Designing a nanobody against the Bacillales ribonuclease P protein component

Target, the ribonuclease P protein component from Bacillales: MQRRLRLTNRRDFQTVYRWGKSAANSQFVVYYRRNPNTERFRLGISASKKLGNAVVRNRLRRQIKEIVRLHVDQIQPQHDVIIIARKPSTAQDYWQMEKSLLHVLKRAGLLAGRR

Starting nanobody, numbered sequentially along the chain: EVQLVESGGGLVQPGGSLRLSCAASGRTSDILQMAWFRQAPGQEREFVAGIRLTDGSTLYADSVRGRFTNSRDNSKNTLYLQMNSLRAEDTAVYYCAANRYAIPYDYIFDDDFDYWGQGTLVTVSS

Here is the predicted structure of the unmutated complex.
């Protein structure tokens, strides 16, 4: 995931949590807010310490980033998006995680179509 | 960095009432959802009642709907659970929990919450 597509500022996270919309499944919560100042989207990832040690959390972040990168053209532009990993996601392999992420993004109305 | 302290538990007869309190301290301005969970002996912790702090919306577990009421005092950073018409099956340790974001209620589970109190025991017995 390229740095230019990253949501990293604590203030921006708070804005999305407070004023954005959300959707969820058993493995992920997605928060999203329209951001007309970006041509694509900005991605934030939250993996709480309760999910496991740094190895587990870094694997989750890496896999989420890779899945989003491979589907970047399918994600609605002009949004700030936060993906929150939930405990059941720690048990998923890559394919299960990809299916679950796409499912929650579709529930959020953030998928533009098939690629 | 956020501390939650529950109080108000105790022994009460069936049909009685109790009011639980959860005092929040520390960096409370970031908290956007609070909830009550409970755990009976030998059971998993279960959701009881929640409040989303952005819009004040509440949800109750089916087993307590109509009997329990969430309310909040923003000036004191305190969440209350008014528990009426108590039954023996309400006996449990009650926990206050908080998050810096709100989970949609269809998918709210205890392992989503970052901050927890120590719990307060409610015993409903004749």
């Amino acid at each position: 995931m390229q740095r230019r597509l990253r949501l990293t500022n604590r203030r921006d996270f708070q804005t999305v949590y407070r004023w954005g919309k959300s959707a969820a499944n058993s493995q992920f919560v997605v928060y999203y807010r329209r951001n007309p100042n970006t041509e694509r989207f900005r991605l934030g990832i939250s993996a709480s310490k309760k999910l496991g040690n740094a190895v587990v959390r870094n694997r989750l972040r890496r896999q989420i980033k890779e899945i989003v990168r491979l589907h970047v053209d399918q994600i609605q532009p002009q949004h700030d998006v936060i993906i929150i990993a939930r405990k059941p996601s720690t048990a998923q392999d890559y394919w299960q995680m990809e299916k679950s992420l796409l499912h929650v993004l579709k529930r959020a109305g953030l998928l533009a179509g098939r690629r | 960095e956020v501390q939650l302290v529950e109080s108000g538990g105790g022994l009460v007869q069936p049909g009685g009432s109790l009011r639980l309190s959860c005092a929040a301290s520390g960096r409370t301005s970031d908290i956007l959802q609070m909830a009550w969970f409970r755990q009976a002996p030998g059971q998993e912790r279960e959701f009881v009642a929640g409040i989303r702090l952005t819009d004040g919306s509440t949800l109750y577990a089916d087993s307590v709907r109509g009997r329990f009421t969430n309310s909040r005092d923003n000036s004191k950073n305190t969440l209350y659970l008014q528990m009426n018409s108590l039954r023996a099956e309400d006996t449990a340790v009650y926990y206050c929990a908080a998050n810096r974001y709100a989970i949609p209620y269809d998918y709210i589970f205890d392992d989503d919450f970052d901050y927890w109190g120590q719990g307060t025991l409610v015993t409903v017995s004749s």

All structures and outcomes here are computed predictions, and none has been tested by experiment.

1. Problem: In the binder's CDR3 loop, Tyr101 rests against target Tyr17, Tyr31 and Ile84, while Ala102 makes a backbone hydrogen bond to Tyr31. What do Y101W and A102Y do? Solution: They are expected to hurt badly, so the starting design stays. No reliable binding arrangement emerges. Two larger side chains may crowd this patch, though either could be responsible.

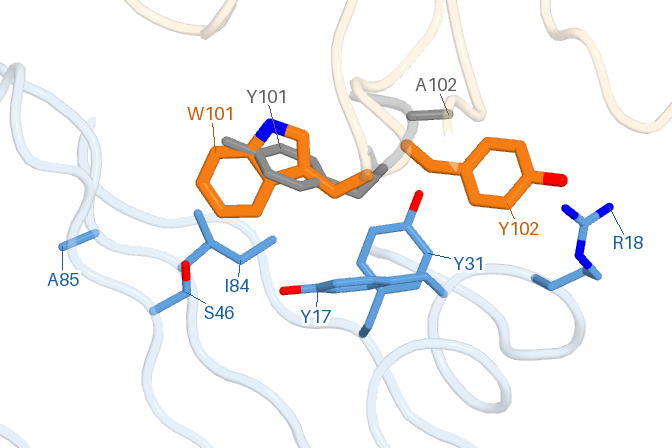
Y101W and A102Y overlaid on the earlier pose, with old side chains gray, new ones orange, and target residues including Tyr17, Tyr31 and Ile84 blue. Each close-up shows one of several predicted models, with close polar atoms joined by dashes; the discussion ignores those that don't recur across predictions.

2. Problem: CDR3's Asn99 has no lasting target contact, and Ile103 lies against target Val29. How do N99D and I103L fare? Solution: This pair is expected to hurt severely and is dropped. The mutant cannot be placed confidently on the target, perhaps because the new charge or altered branching disturbs the loop.

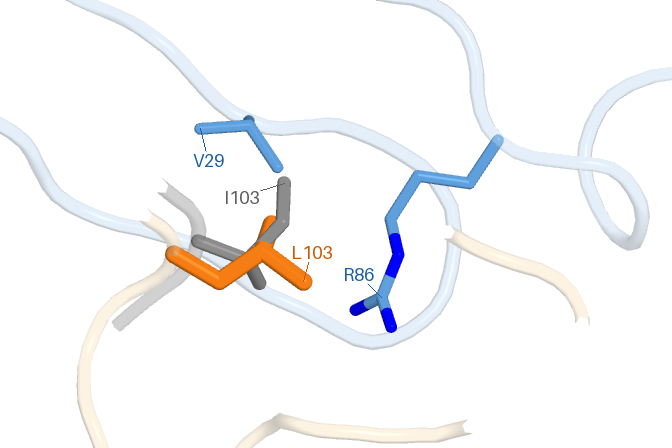
I103L beside target Val29 and Arg86.

3. Problem: Thr54 in CDR2 grazes target Arg18, and Arg100 in CDR3 grazes target Tyr17. What follows from T54V and R100N? Solution: Together they are expected to help, giving the best design so far. Val54 packs against Arg18 and Asn100 still only brushes Tyr17, while binder Tyr107 loses contact with target Ala24 and Arg107. Valine may suit the hydrocarbon stem of Arg18, and shedding a positive charge may suit this basic target.

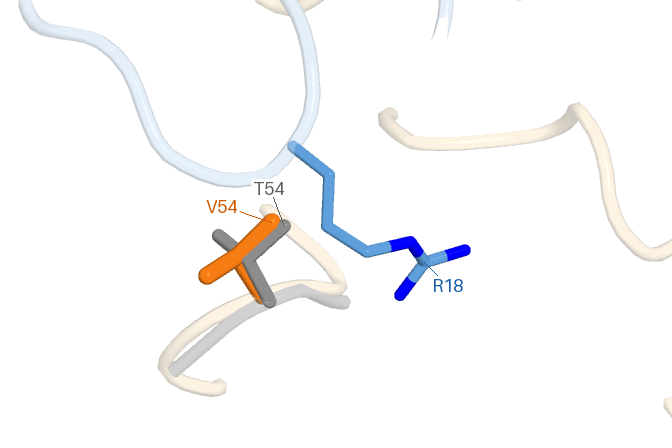
T54V beside target Arg18.

4. Problem: In CDR3, Ile103 now brushes target Val29 and Arg86, and Phe109 brushes Arg86. What do I103L and F109A change? Solution: They are expected to make little difference and are not kept. Leu103 stays lightly against Val29 and Ala109 against Arg86, while binder Tyr107 regains contact with target Ala24 and Arg107. Probably neither original side chain contributes much in this design.

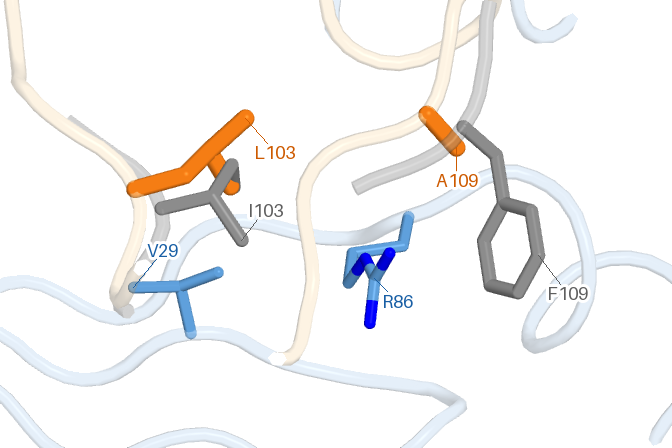
I103L and F109A with target Val29 and Arg86.

5. Problem: CDR3's Tyr105 has no steady partner, and Asp111 lies against target Lys87. What happens with Y105E and D111E? Solution: The substitutions are expected to help, and both are carried forward. Glu105 meets target Ala24 and forms a salt bridge with Arg86, while Glu111 reaches Lys50 as well as Lys87. Binder Pro104 and Asp30 gain contacts, though Val54 loosens from target Arg18. Long acidic side chains plausibly complement this positive surface, but their separate contributions are unknown.

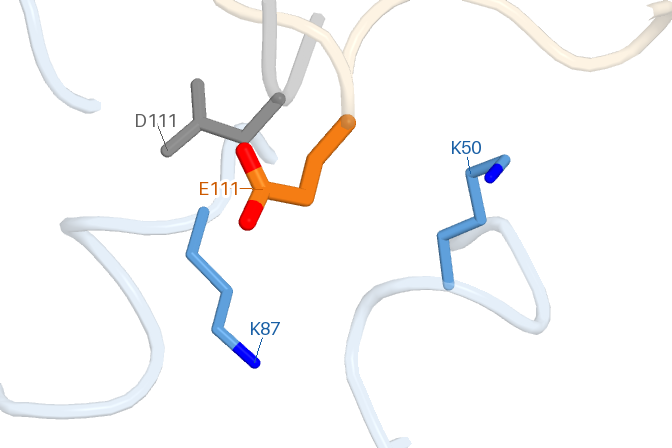
D111E with target Lys50 and Lys87.

6. Problem: In CDR3, Asn100 now packs against target Gln14 and Tyr17, Ile108 skims target Arg86, and Phe113 skims target Lys50. How do N100Y, I108L and F113W compare with the best design so far? Solution: They are expected to hurt greatly and are discarded. Tyr100 and Trp113 gain backbone hydrogen bonds to Gln14 and Lys50 respectively, but Leu108 has no steady contact and binder Glu105 loses target Ala24 and Arg86. The larger rings may shift the loop at the expense of that salt bridge.

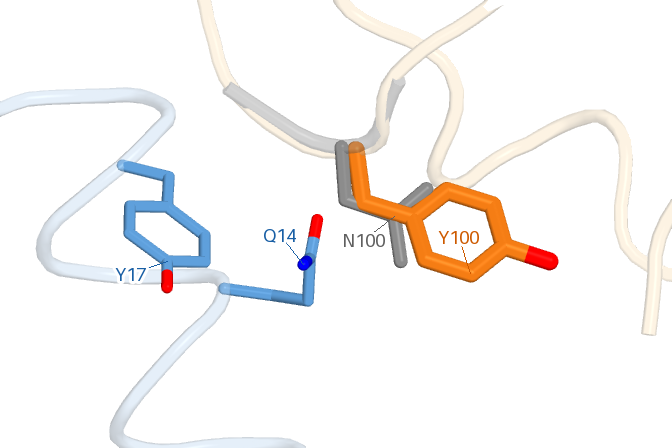
N100Y beside target Gln14 and Tyr17.

7. Problem: Asp30 in CDR1 forms a salt bridge with target Arg10 and contacts Gln14. In CDR3, Glu111 lies against target Lys50 and Lys87, and Phe113 grazes Lys50. What comes of D30H, E111D and F113W? Solution: Expected to hurt substantially, all three are left behind. His30 touches Arg10 and Gln14 without the salt bridge, Asp111 keeps only Lys87, and Trp113 still grazes Lys50. Binder Asp112 and Asp114 gain bonds to that lysine, but Arg27, Pro104 and Phe109 lose packing. The cost may come from this wider rearrangement and cannot be assigned to one substitution.

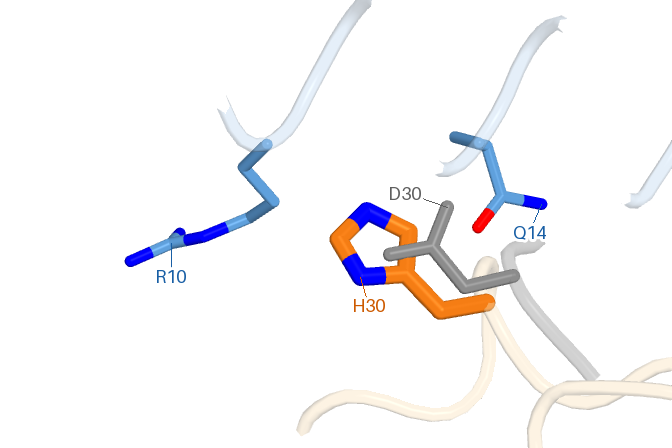
D30H beside target Arg10 and Gln14.

8. Problem: CDR1's Arg27 sits against the like-charged target Arg10, and CDR2's Val54 brushes target Arg18. CDR3's Tyr101 covers target Tyr17, Tyr31 and Ile84. What do R27V, V54R and Y101R do? Solution: They are expected to hurt badly and are not adopted. Val27 loses Arg10, while Arg54 bonds to the Arg18 backbone and meets target Trp19. Arg101 keeps the same neighbours, but its charge probably suits that largely nonpolar patch poorly. Binder Asp114 also loses its hydrogen bond to target Ser48.

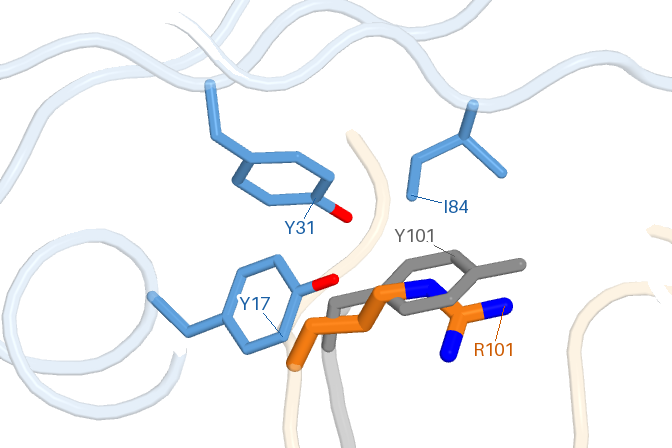
Y101R with target Tyr17, Tyr31 and Ile84.

9. Problem: Ser57 in CDR2 has no stable contact, and Ile103 in CDR3 lightly touches target Val29 and Arg86. How do S57T and I103L fare? Solution: The pair is expected to hurt sharply and is dropped. Thr57 remains unengaged and Leu103 brushes only Val29. Binder Pro104 loses target Ser22 and Ala23, although binder Tyr107 gains packing. Since mutant 4 tolerates I103L, the cause may be Thr57 or the changed loop context; the contacts do not settle it.

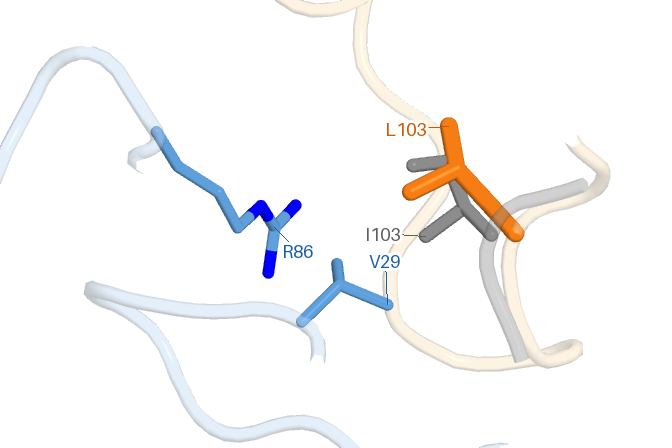
I103L near target Val29 and Arg86.

10. Problem: Binder Tyr101 lies on target Tyr17, Tyr31 and Ile84, beside the backbone bond from Ala102 to Tyr31. What is the effect of Y101F and A102V? Solution: Modest as they look, they are expected to hurt greatly and are rejected. Both positions keep their contacts, but binder Asp30 loses its backbone bond to target Gln14, and Glu111 leaves target Lys50. The missing hydroxyl or the bulkier valine may alter how the loop sits.

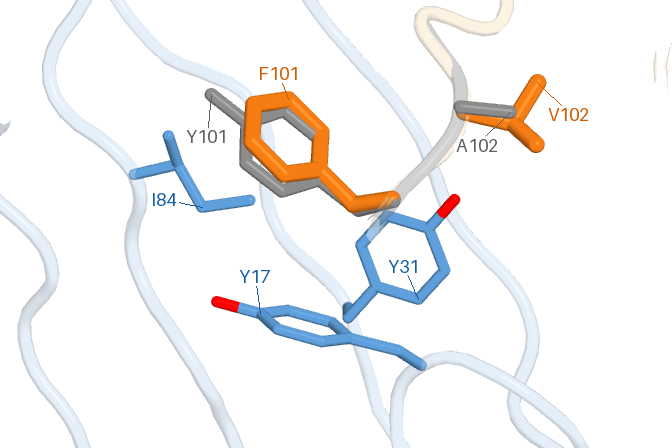
Y101F and A102V with target Tyr17, Tyr31 and Ile84.

11. Problem: CDR1's Arg27 packs against target Arg10 despite their shared charge, and CDR3's Phe113 skims target Lys50. What follows from R27F and F113T? Solution: They are expected to hurt severely, and neither is kept. No dependable complex is predicted, even with the repulsion removed. One possibility is that the Phe113 ring supports the shape of CDR3.

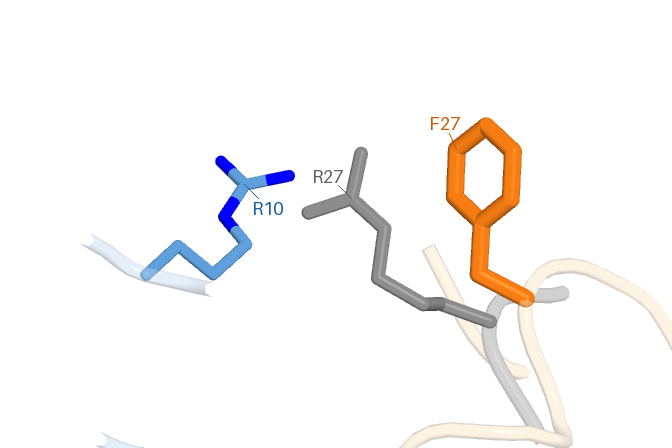
R27F beside target Arg10.

12. Problem: In CDR1, Ile31 grazes target Arg18, while Gln33, like Asn99 in CDR3, has no steady target contact. What do I31V, Q33M and N99L do? Solution: The trio is expected to help, and this mutant becomes the best design so far. None of the new residues holds a target contact, so the interface does not explain the gain. Methionine and leucine might improve packing within the nanobody and steady its loops.

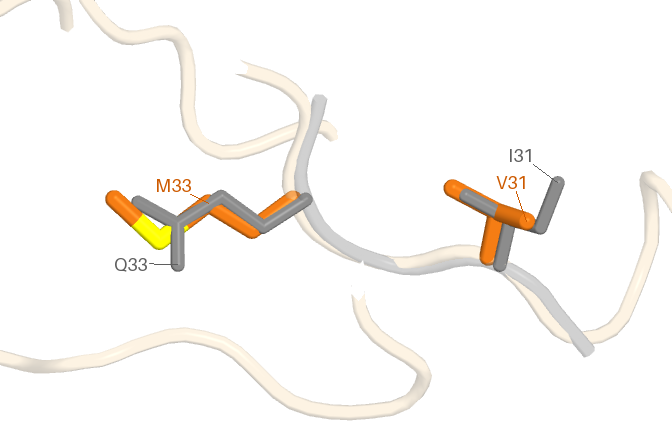
I31V and Q33M, with no target residue near enough to show.

13. Problem: CDR1's Asp30 pairs with target Arg10 and contacts Gln14, while CDR3's Asp110 brushes target Lys50. What happens with D30H and D110Q? Solution: Little change is expected, and the best design so far stands. His30 keeps the packing and backbone bond with Gln14 but lacks the salt bridge, and Gln110 has no lasting contact. The bridge to Arg10 therefore seems dispensable here.

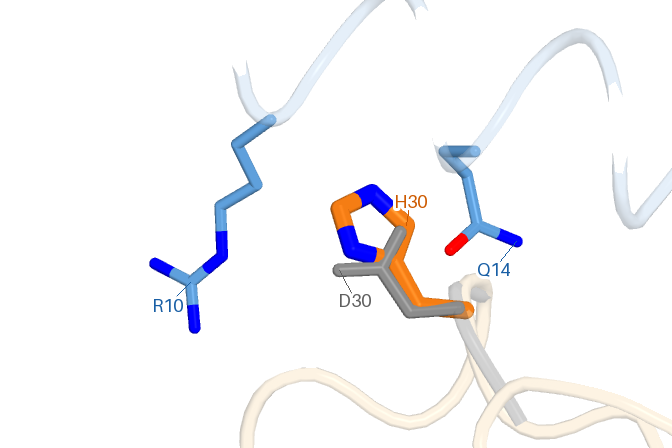
D30H near target Arg10 and Gln14.

14. Problem: In CDR3, Tyr101 rests on target Tyr17, Tyr31 and Ile84, and Phe109 now rests on target Arg86 and Pro88. How do Y101D and F109T fare? Solution: They are expected to hurt heavily and are discarded. The binder has no convincing placement, probably because small polar side chains cannot replace the rings' broad packing surfaces.

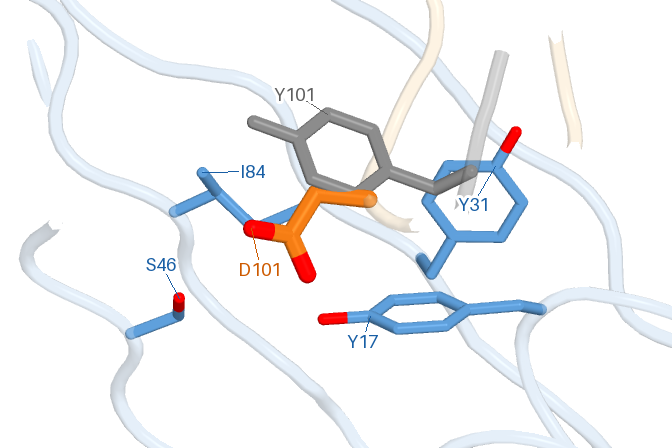
Y101D overlaid on the earlier pose, with target Tyr17, Tyr31, Ser46 and Ile84.

15. Problem: Binder Glu105 touches target Ala24 and forms a salt bridge with Arg86, while binder Phe109 lies against target Arg86 and Pro88. What do E105L and F109Y change? Solution: This combination is expected to hurt greatly and is set aside. Leu105 loses both partners and Tyr109 keeps only Arg86. New backbone bonds from binder Glu111 and Asp112 to target Lys50 apparently cannot offset the lost charge pairing and packing.

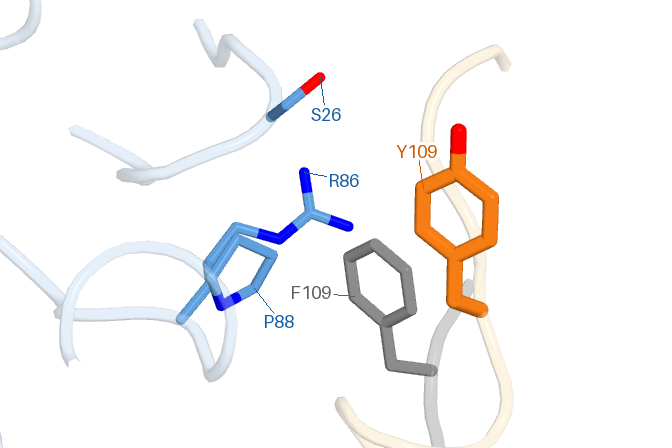
F109Y with target Ser26, Arg86 and Pro88.

16. Problem: Binder Tyr101 contacts target Tyr17, Tyr31 and Ile84, and Glu105 contacts target Ala24 and Arg86. What comes of Y101K and E105D? Solution: The pair is expected to hurt badly, so neither is retained. The predicted arrangement becomes uncertain. Lysine puts charge where a ring packs, and aspartate may be too short to reach Arg86.

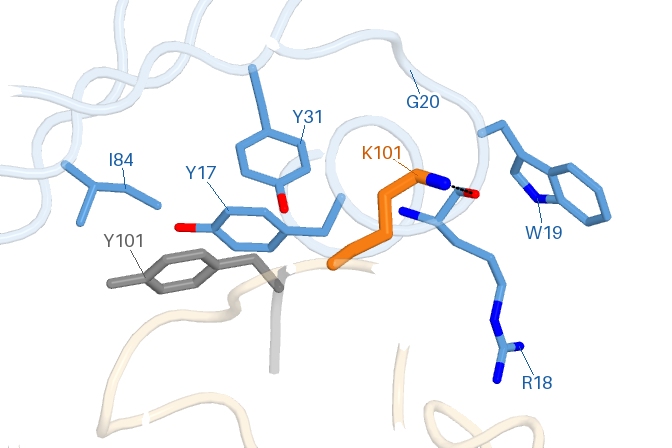
Y101K among target residues including Tyr17, Tyr31 and Ile84.

17. Problem: Within CDR3, Tyr101 meets target Tyr17, Tyr31 and Ile84, Glu105 pairs with target Arg86, and Asp110 grazes target Lys50. What do Y101P, E105Q and D110E do? Solution: They are expected to hurt severely and are dropped. No trustworthy complex results. Likely causes are proline, which removes the aromatic ring and constrains the backbone, and glutamine, which cannot form a salt bridge.

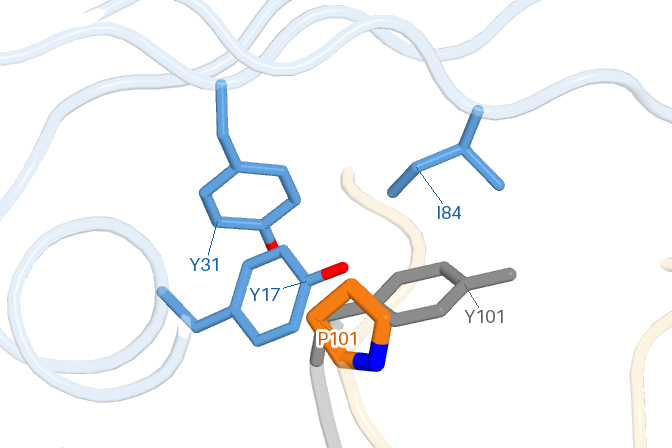
Y101P with target Tyr17, Tyr31 and Ile84.

18. Problem: Binder Tyr101 packs against target Tyr17, Tyr31 and Ile84, while Phe113 brushes target Lys50. How do Y101S and F113Y fare? Solution: Expected to hurt substantially, they are not carried forward. The mutant finds no reliable position on the target. Serine is probably too small to cover the patch, though the added hydroxyl at 113 may also contribute.

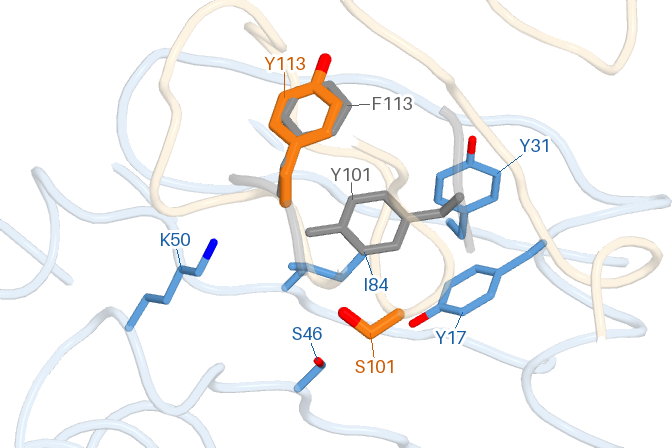
Y101S and F113Y overlaid on the earlier pose, with target residues including Tyr17, Tyr31, Lys50 and Ile84.

The best design overall is mutant 12, which carries I31V, Q33M, T54V, N99L, R100N, Y105E and D111E and is predicted to bind far better than the start.

Final sequence: EVQLVESGGGLVQPGGSLRLSCAASGRTSDVLMMAWFRQAPGQEREFVAGIRLVDGSTLYADSVRGRFTNSRDNSKNTLYLQMNSLRAEDTAVYYCAALNYAIPEDYIFDEDFDYWGQGTLVTVSS

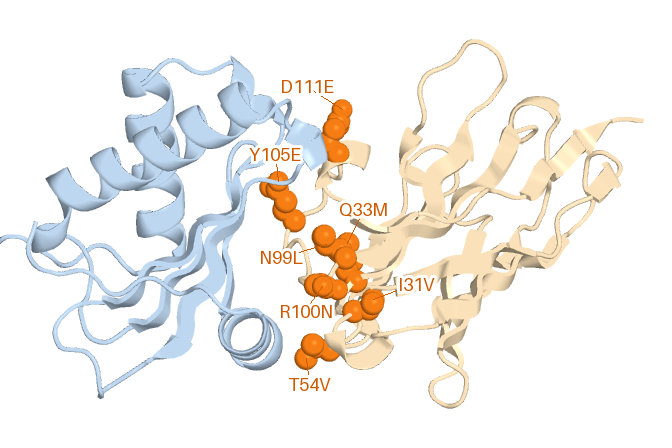
The final complex, with the target pale blue, the binder pale orange, and side chains that differ from the start as orange spheres.

The predictions favor a binder that combines aromatic packing with well-placed acidic side chains, mostly in CDR3. Tyr101 covers target Tyr17, Tyr31 and Ile84, with a small Ala102 beside it and Pro104 along target Ser22 to Ala24. Binder Glu105 and Asp112 form salt bridges with target Arg86, and Phe109 packs against that arginine and Pro88. Binder Glu111 meets target Lys87, and Asp114 bonds to target Ser48. CDR1 adds Leu32 against target Tyr17 and Arg18, while position 30 contacts target Gln14 and need not always be acidic. Nonpolar residues at binder positions 31, 33 and 99 are favored as a group, as is Val54 together with Asn100.

The predictions argue against replacing binder Tyr101, Glu105 or Phe113, or enlarging Ala102. Every mutant that does so is expected to bind much worse, although each also carries other substitutions. The case is strongest for Tyr101, where aromatic, charged and small replacements all appear in mutants that fare poorly.